# Designing a minibinder against an IraD/Gp25-like protein

The target is an IraD/Gp25-like domain-containing protein, or possibly one domain of it.

Target sequence: MALGLYRGYSTYEYQRNKTFKLTDIELVKMDLLNHIYTRKGERVMMPNFGTRIPDLAFEPLDQLTLDILEEDLRTVIAFDPRVRLLNLTIIPYYDNNAVIASARLLYIELNITGNLDLNITFEGTQ

Starting minibinder: SYQEAYNKVQSIKEMSKNEEGRREAIRQFRSLVKAFRASGSTSKRLSRLMRFAEDIADRLEAAQ

This is the structural model for those sequences.
Amino acid sequence: MALGLYRGYSTYEYQRNKTFKLTDIELVKMDLLNHIYTRKGERVMMPNFGTRIPDLAFEPLDQLTLDILEEDLRTVIAFDPRVRLLNLTIIPYYDNNAVIASARLLYIELNITGNLDLNITFEGTQ
Amino acid sequence: SYQEAYNKVQSIKEMSKNEEGRREAIRQFRSLVKAFRASGSTSKRLSRLMRFAEDIADRLEAAQ
Repeated sequence: MALGLYRGYSTYEYQRNKTFKLTDIELVKMDLLNHIYTRKGERVMMPNFGTRIPDLAFEPLDQLTLDILEEDLRTVIAFDPRVRLLNLTIIPYYDNNAVIASARLLYIELNITGNLDLNITFEGTQ
Repeated sequence: SYQEAYNKVQSIKEMSKNEEGRREAIRQFRSLVKAFRASGSTSKRLSRLMRFAEDIADRLEAAQ
């Protein structure tokens, strides 16, 4: 949920200081992160919204988990018309039971590239 | 075996990246999931893999 303002979820109080480029990038990043970290089915009115990524944190960090993570990330990013995925890197740190995912995105309306980075810790291997 | 099933899923997934192979990939994913369900297997590991395969097939079919 945005804090009642469509643009600038995390900076709603200063949204009126709309630096055109920064506000649009921040909004898109927050929407993508919200989608990624919403468990599929949690939004009753949008049953297909969300991913399995929140559930993956409770499963072993194995190759299938990495495959699922990649597919879910690609799907979320592909669904958002404001961005285009240029490159996705997923690096597992098995000893730390963690994954770093870095998506290089083209912000289409702004014609700017930037990264969306995720650090996911898994609990399923103990 | 799980590794054989995993390798099969990856092979079908690679096939699906080609537009010419998309429909056949959907068919093979559906067949694989159906065979798993008919087997009566209770393997959680295989079940996770088959859910992944089915999700890919669903996305590929929706994109047509």

All structures and outcomes described here come from computational prediction, and none has been measured in an experiment.

1. Y6F/K13S/L49Q/R59A is a much poorer predicted binder than its parent, the starting design. In the parent, Y6 on the binder's first helix hydrogen-bonds to target D67, while nearby K13 only grazes target E71. On the third helix, L49 rests against target L64, and R59 forms a salt bridge with target E71 and a hydrogen bond with T75. The mutations remove a hydroxyl and positive charges and make a hydrophobic contact polar. No reliable pose emerges, and the damage cannot be assigned to any one change.

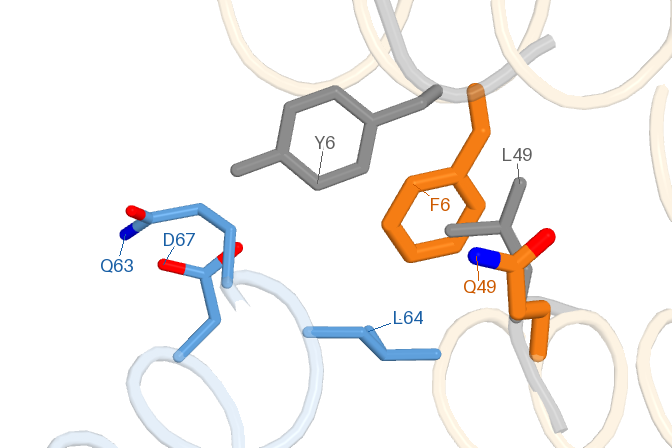
Y6F and L49Q laid onto the parent's pose near target Q63, L64 and D67, with old side chains gray, new ones orange and target residues blue. The close-ups each come from a single predicted structure, whose polar contacts are dashed; some don't hold up in repeat predictions, and the text doesn't count them.

2. R45Q/R59K leaves predicted binding about level, and the parent stays. Both sites are on the third helix. R45 has no stable contact, and glutamine merely brushes target L64. K59 keeps the hydrogen bond and packing with target T75 but trades the E71 salt bridge for one with D72, coming close to the target's positive R52. Lysine seems a workable substitute for arginine here.

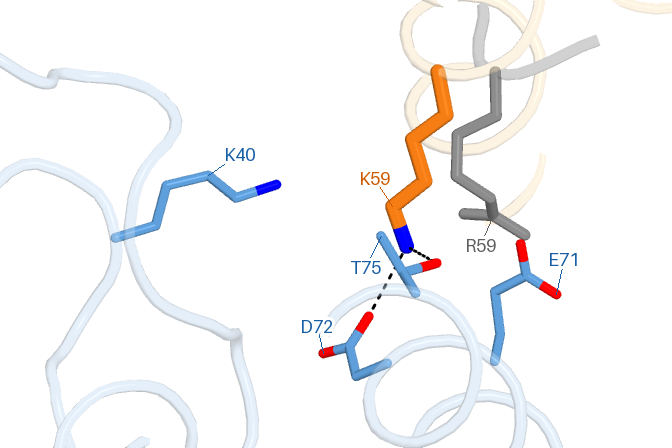
R59K beside target K40, E71, D72 and T75.

3. R48I/R59N gives a poorer predicted binder. The parent's R48, on the third helix, packs against target E59 and L64, forms salt bridges with E59 and D62, and hydrogen-bonds to T65. Isoleucine keeps only the packing, and N59 keeps only the hydrogen bond to target T75. Binder K44 picks up target E59, and binder Y2 and Y6 settle against L64, but this apparently cannot replace the lost charge pairs.

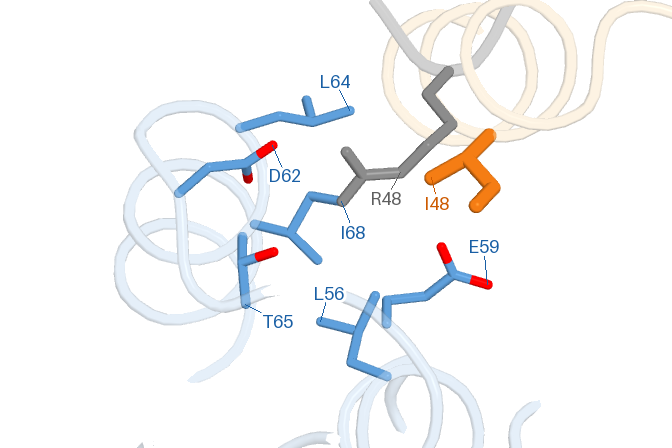
R48I among target L56, E59, D62, L64, T65 and I68.

4. With Q10K/L46M, the candidate is a better predicted binder and becomes the parent. On the first helix, Q10's hydrogen bond to target D67 turns into a lysine salt bridge. Position 46, on the third helix, has no lasting target contact with either side chain. The new charge pair is the likelier explanation, although the mutations are not tested separately.

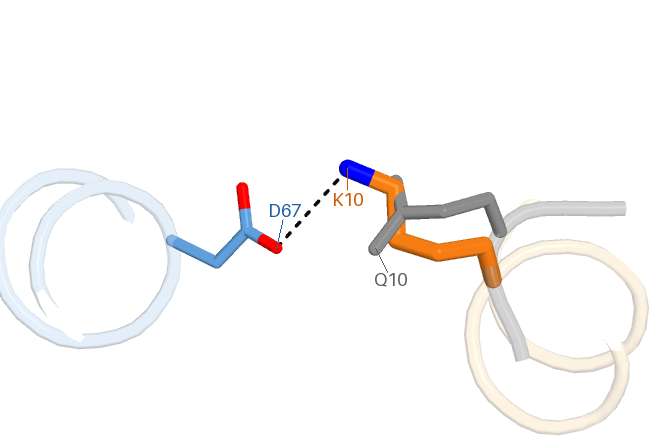
Q10K next to target D67.

5. Y6S/K10M/D55H/R59S is a far poorer predicted binder, with no dependable pose. Binder Y6 and K10 both engage target D67, and neither a short serine nor a neutral methionine is likely to reproduce those polar contacts. On the third helix, D55H removes the acid paired with target R52. R59S removes the charge that, in this parent, pairs with target E71 and D72. Any of these losses could contribute.

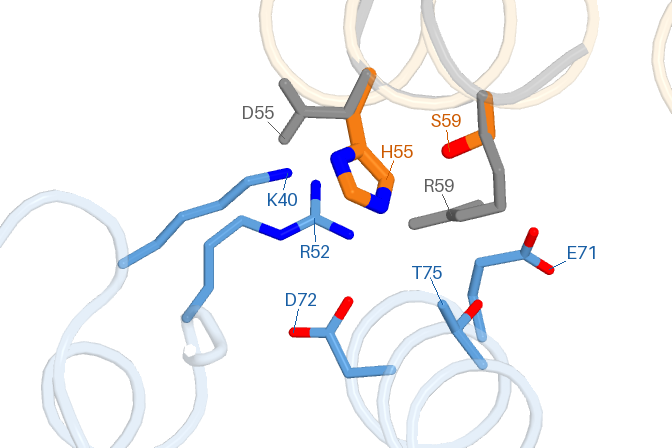
D55H and R59S laid onto the parent's pose near target K40, R52, E71, D72 and T75.

6. R48V/D55Y also yields a much poorer predicted binder, and its placement is uncertain. Valine has neither the reach nor the charge for arginine's links to target E59, D62 and T65. Tyrosine puts a bulky ring where the binder's aspartate meets target R52. Both third-helix sites lose their salt bridges together, so their shares are unknown.

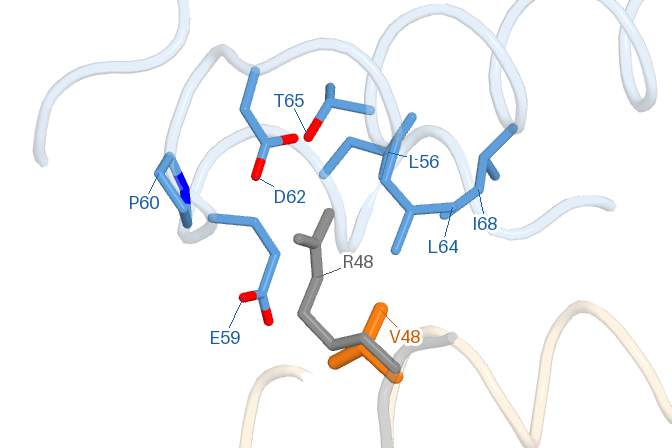
R48V laid onto the parent's pose among target L56, E59, P60, D62, L64, T65 and I68.

7. The candidate Y6F/R48W/L49V/I56G is a much poorer predicted binder and cannot be placed reliably. F6 lacks the hydroxyl for target D67, W48 brings bulk without charge to target E59 and D62, and V49 shortens the side chain lying on target L64. Binder I56 only skims target E71, but glycine there may destabilize the third helix.

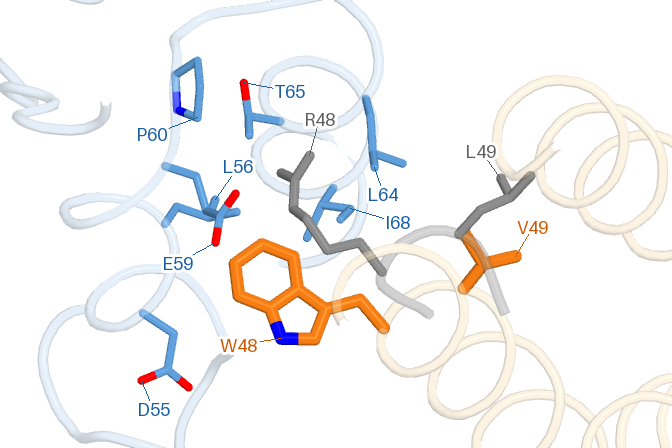
R48W and L49V near target D55, L56, E59, P60, L64, T65 and I68.

8. R51F/R59I makes a far poorer predicted binder. At position 51 on the third helix, phenylalanine packs against target R52, as the arginine does. I59 still lies against target T75 but loses contact with E71 and D72. The visible loss is therefore at binder position 59, suggesting that hydrophobic packing cannot stand in for a positive charge there.

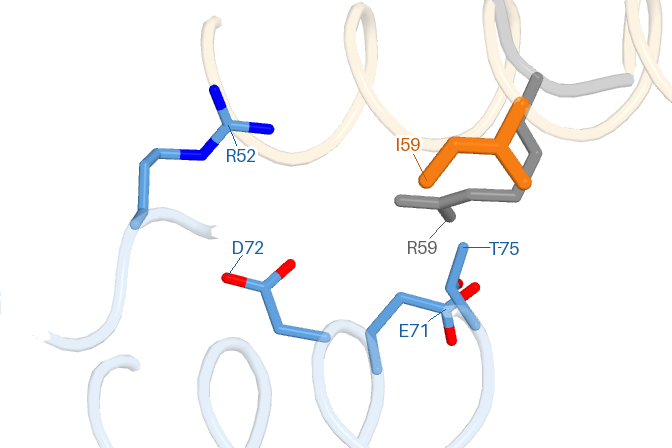
R59I with target R52, E71, D72 and T75.

9. For R48V/D55L, the result is a much poorer predicted binder without a trustworthy pose. Valine again removes the charge facing target E59 and D62, and leucine offers target R52 no polar partner. Exchanging the tyrosine of candidate 6 for leucine brings no rescue, which could reflect the shared valine or the poor fit of both residues at position 55.

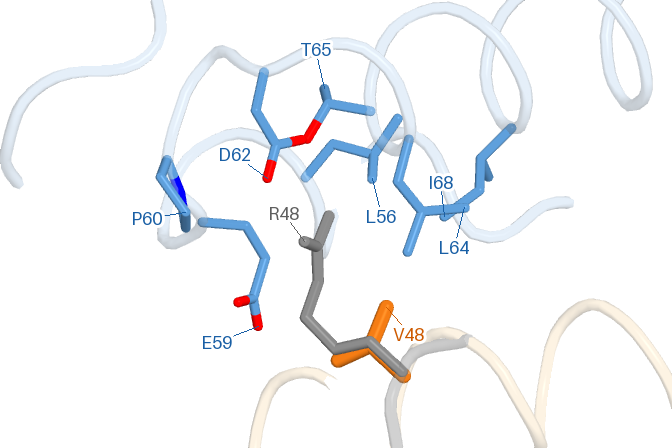
R48V laid onto the parent's pose near target L56, E59, P60, D62, L64, T65 and I68.

10. F52N/R59Y is a far poorer predicted binder, again with no settled pose. Binder F52 sits centrally on the third helix, its ring covering target L64 and I68 and the side chains of D67 and E71. A small, polar asparagine probably leaves that patch poorly covered. Meanwhile, tyrosine at binder position 59 cannot form salt bridges with target E71 and D72.

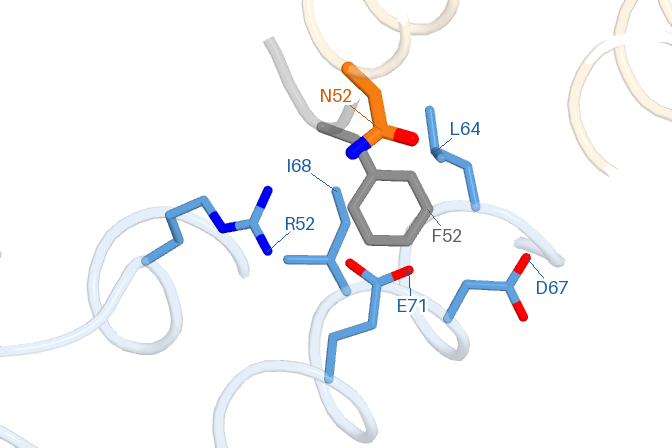
F52N facing target R52, L64, D67, I68 and E71.

11. Y2H/Y6W/R48L/F52W produces a much poorer predicted binder whose position is unresolved. Y2, at the start of the first helix, has only a glancing contact with target L64. The other mutations strike closer contacts: W6 alters the ring and donor at target D67, L48 drops the charge facing E59 and D62, and W52 enlarges the ring over L64 and I68. Crowding is possible, but the tryptophans cannot be judged apart from the lost arginine.

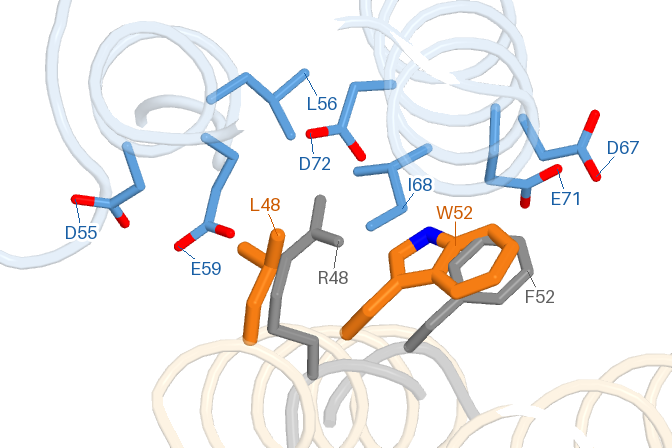
R48L and F52W near target D55, L56, E59, D67, I68, E71 and D72.

12. K10N/R48N is a far poorer predicted binder. N10 hardly reaches target D67, and binder Y6 stops packing there too. N48 hydrogen-bonds to target R52 and E59 but gives up arginine's salt bridges, its packing and its bond to T65. Binder K44 pairs with target E59, apparently without making up the difference. Short, neutral polar groups seem inadequate at one or both sites.

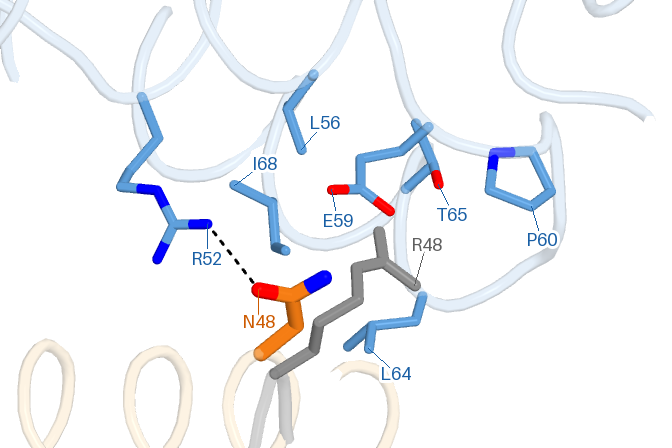
R48N among target R52, L56, E59, P60, L64, T65 and I68.

13. K10M/R59K is neither a better nor a poorer predicted binder, so the parent is kept. M10 replaces the salt bridge to target D67 with packing. K59 pairs with target D72 and both packs against and hydrogen-bonds to T75. Charge at binder position 10 thus looks dispensable in this combination, perhaps because methionine is long enough to stay in contact.

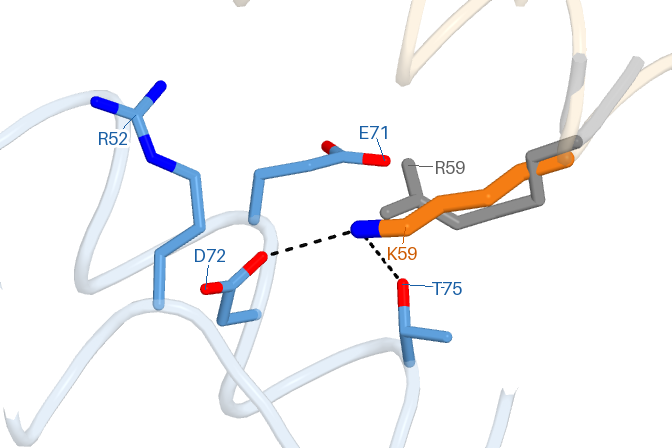
R59K near target R52, E71, D72 and T75.

14. L49I/R59A gives a much poorer predicted binder. Isoleucine branches closer to the backbone than leucine and makes only marginal contact with target L64. A59 loses the salt bridges to target E71 and D72, and scarcely reaches T75 and F79. This fits a need for a long, positive residue at binder position 59, though the looser packing at 49 may also matter.

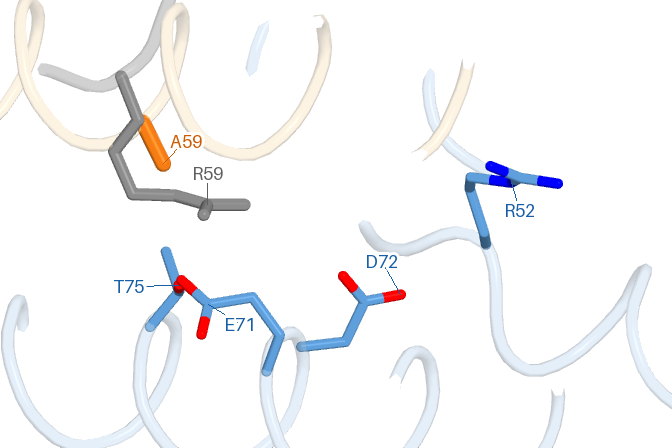
R59A opposite target R52, E71, D72 and T75.

15. I12V/K34E/I56L/R59K is a better predicted binder and takes over as the parent. Positions 12 and 34, on the first and second helices, have no persistent target contact before or after. L56 packs against target E71, which isoleucine only skims. K59 forms a salt bridge with E71 and a hydrogen bond with T75, and binder K10 gains packing on target D67. Since earlier candidates with R59K come out level, the closer fit of L56 is a plausible contributor, but nothing isolates it.

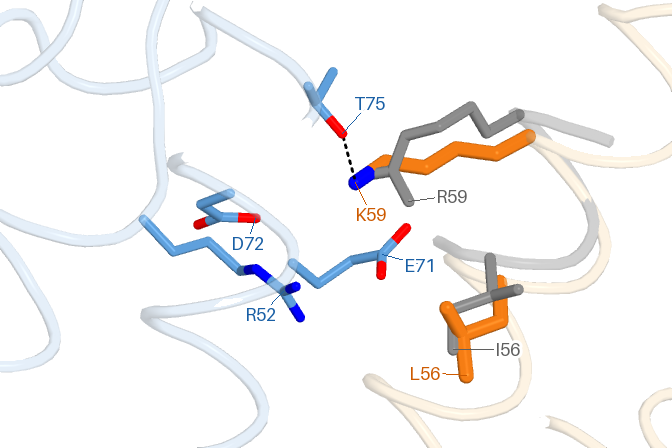
R59K and I56L beside target R52, E71, D72 and T75.

16. With F52T/D55L, the candidate is a far poorer predicted binder and has no convincing pose. Threonine is probably too small to cover target L64, D67, I68 and E71 as the phenylalanine does. Leucine again removes the binder's polar partner for target R52. Both changes may hurt.

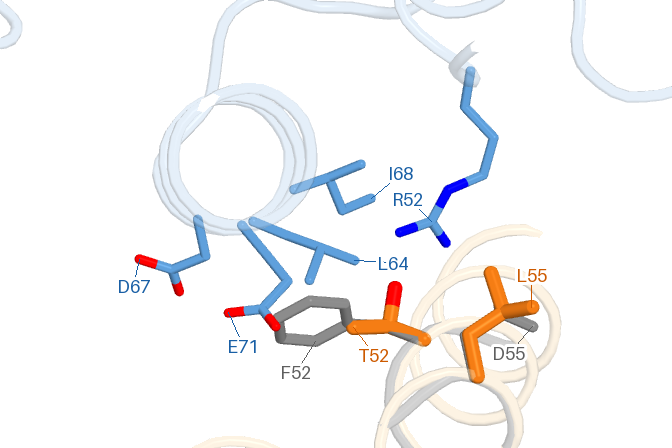
F52T and D55L laid onto the parent's pose near target R52, L64, D67, I68 and E71.

17. E4R/D55S is a better predicted binder, and both mutations are kept. Position 4, on the first helix, has no regular target contact with either residue. S55 replaces the salt bridge to target R52 with a hydrogen bond, so an acid is not required there. The contacts alone do not explain the gain. Both mutations make the binder more positive, which may suit this largely acidic target surface.

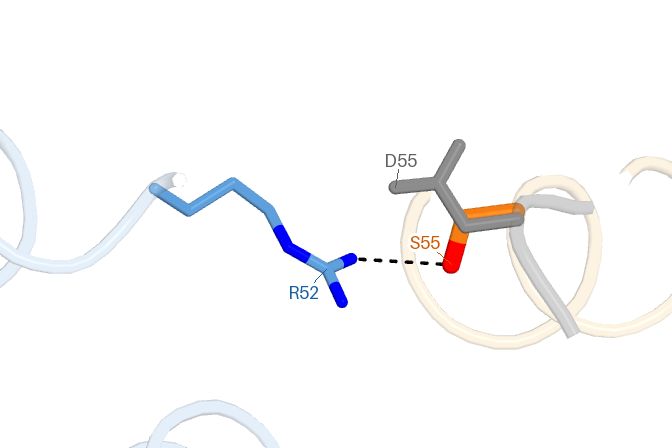
D55S next to target R52.

Candidate 17 is the best design overall and a far better predicted binder than the start, with a confidently modelled interface. It carries E4R/Q10K/I12V/K34E/L46M/D55S/I56L/R59K.

Final sequence: SYQRAYNKVKSVKEMSKNEEGRREAIRQFRSLVEAFRASGSTSKRMSRLMRFAESLADKLEAAQ

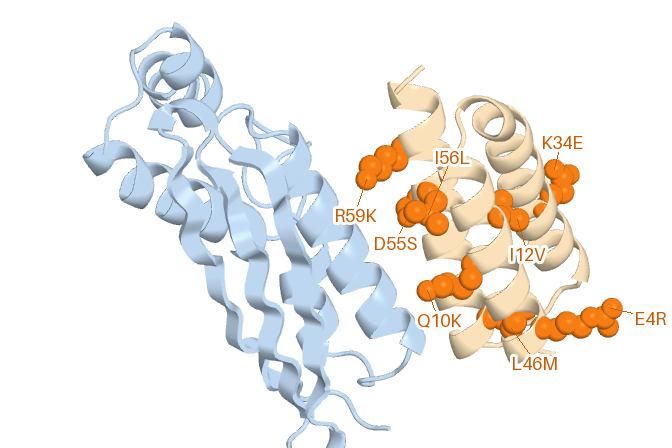
The whole final complex, with the target pale blue, the binder pale orange and side chains that differ from the start shown as orange spheres.

For this target, the predictions favor a hydrophobic center bordered by long, positive side chains. On the binder's third helix, F52 covers the patch around target L64 and I68, with L49 against L64 and L56 against E71. Arginine is favored at binder position 48, where it reaches target E59, D62 and T65. Position 59 takes lysine or arginine to meet target E71 or D72, along with T75. Position 55 suits a small polar partner for target R52, either serine or aspartate.

On the first helix, Y6 packs against target Q63 and D67 and hydrogen-bonds to D67. Lysine at binder position 10 also pairs with D67, though methionine is tolerated alongside R59K. In the final model, binder K13 adds a salt bridge to target E71.

The predictions argue most consistently against neutral residues at binder positions 48 and 59. They also disfavor candidates that replace Y6, L49 or F52, or put a larger, uncharged side chain at 55. Every candidate combines mutations, so these position-by-position preferences remain inferences.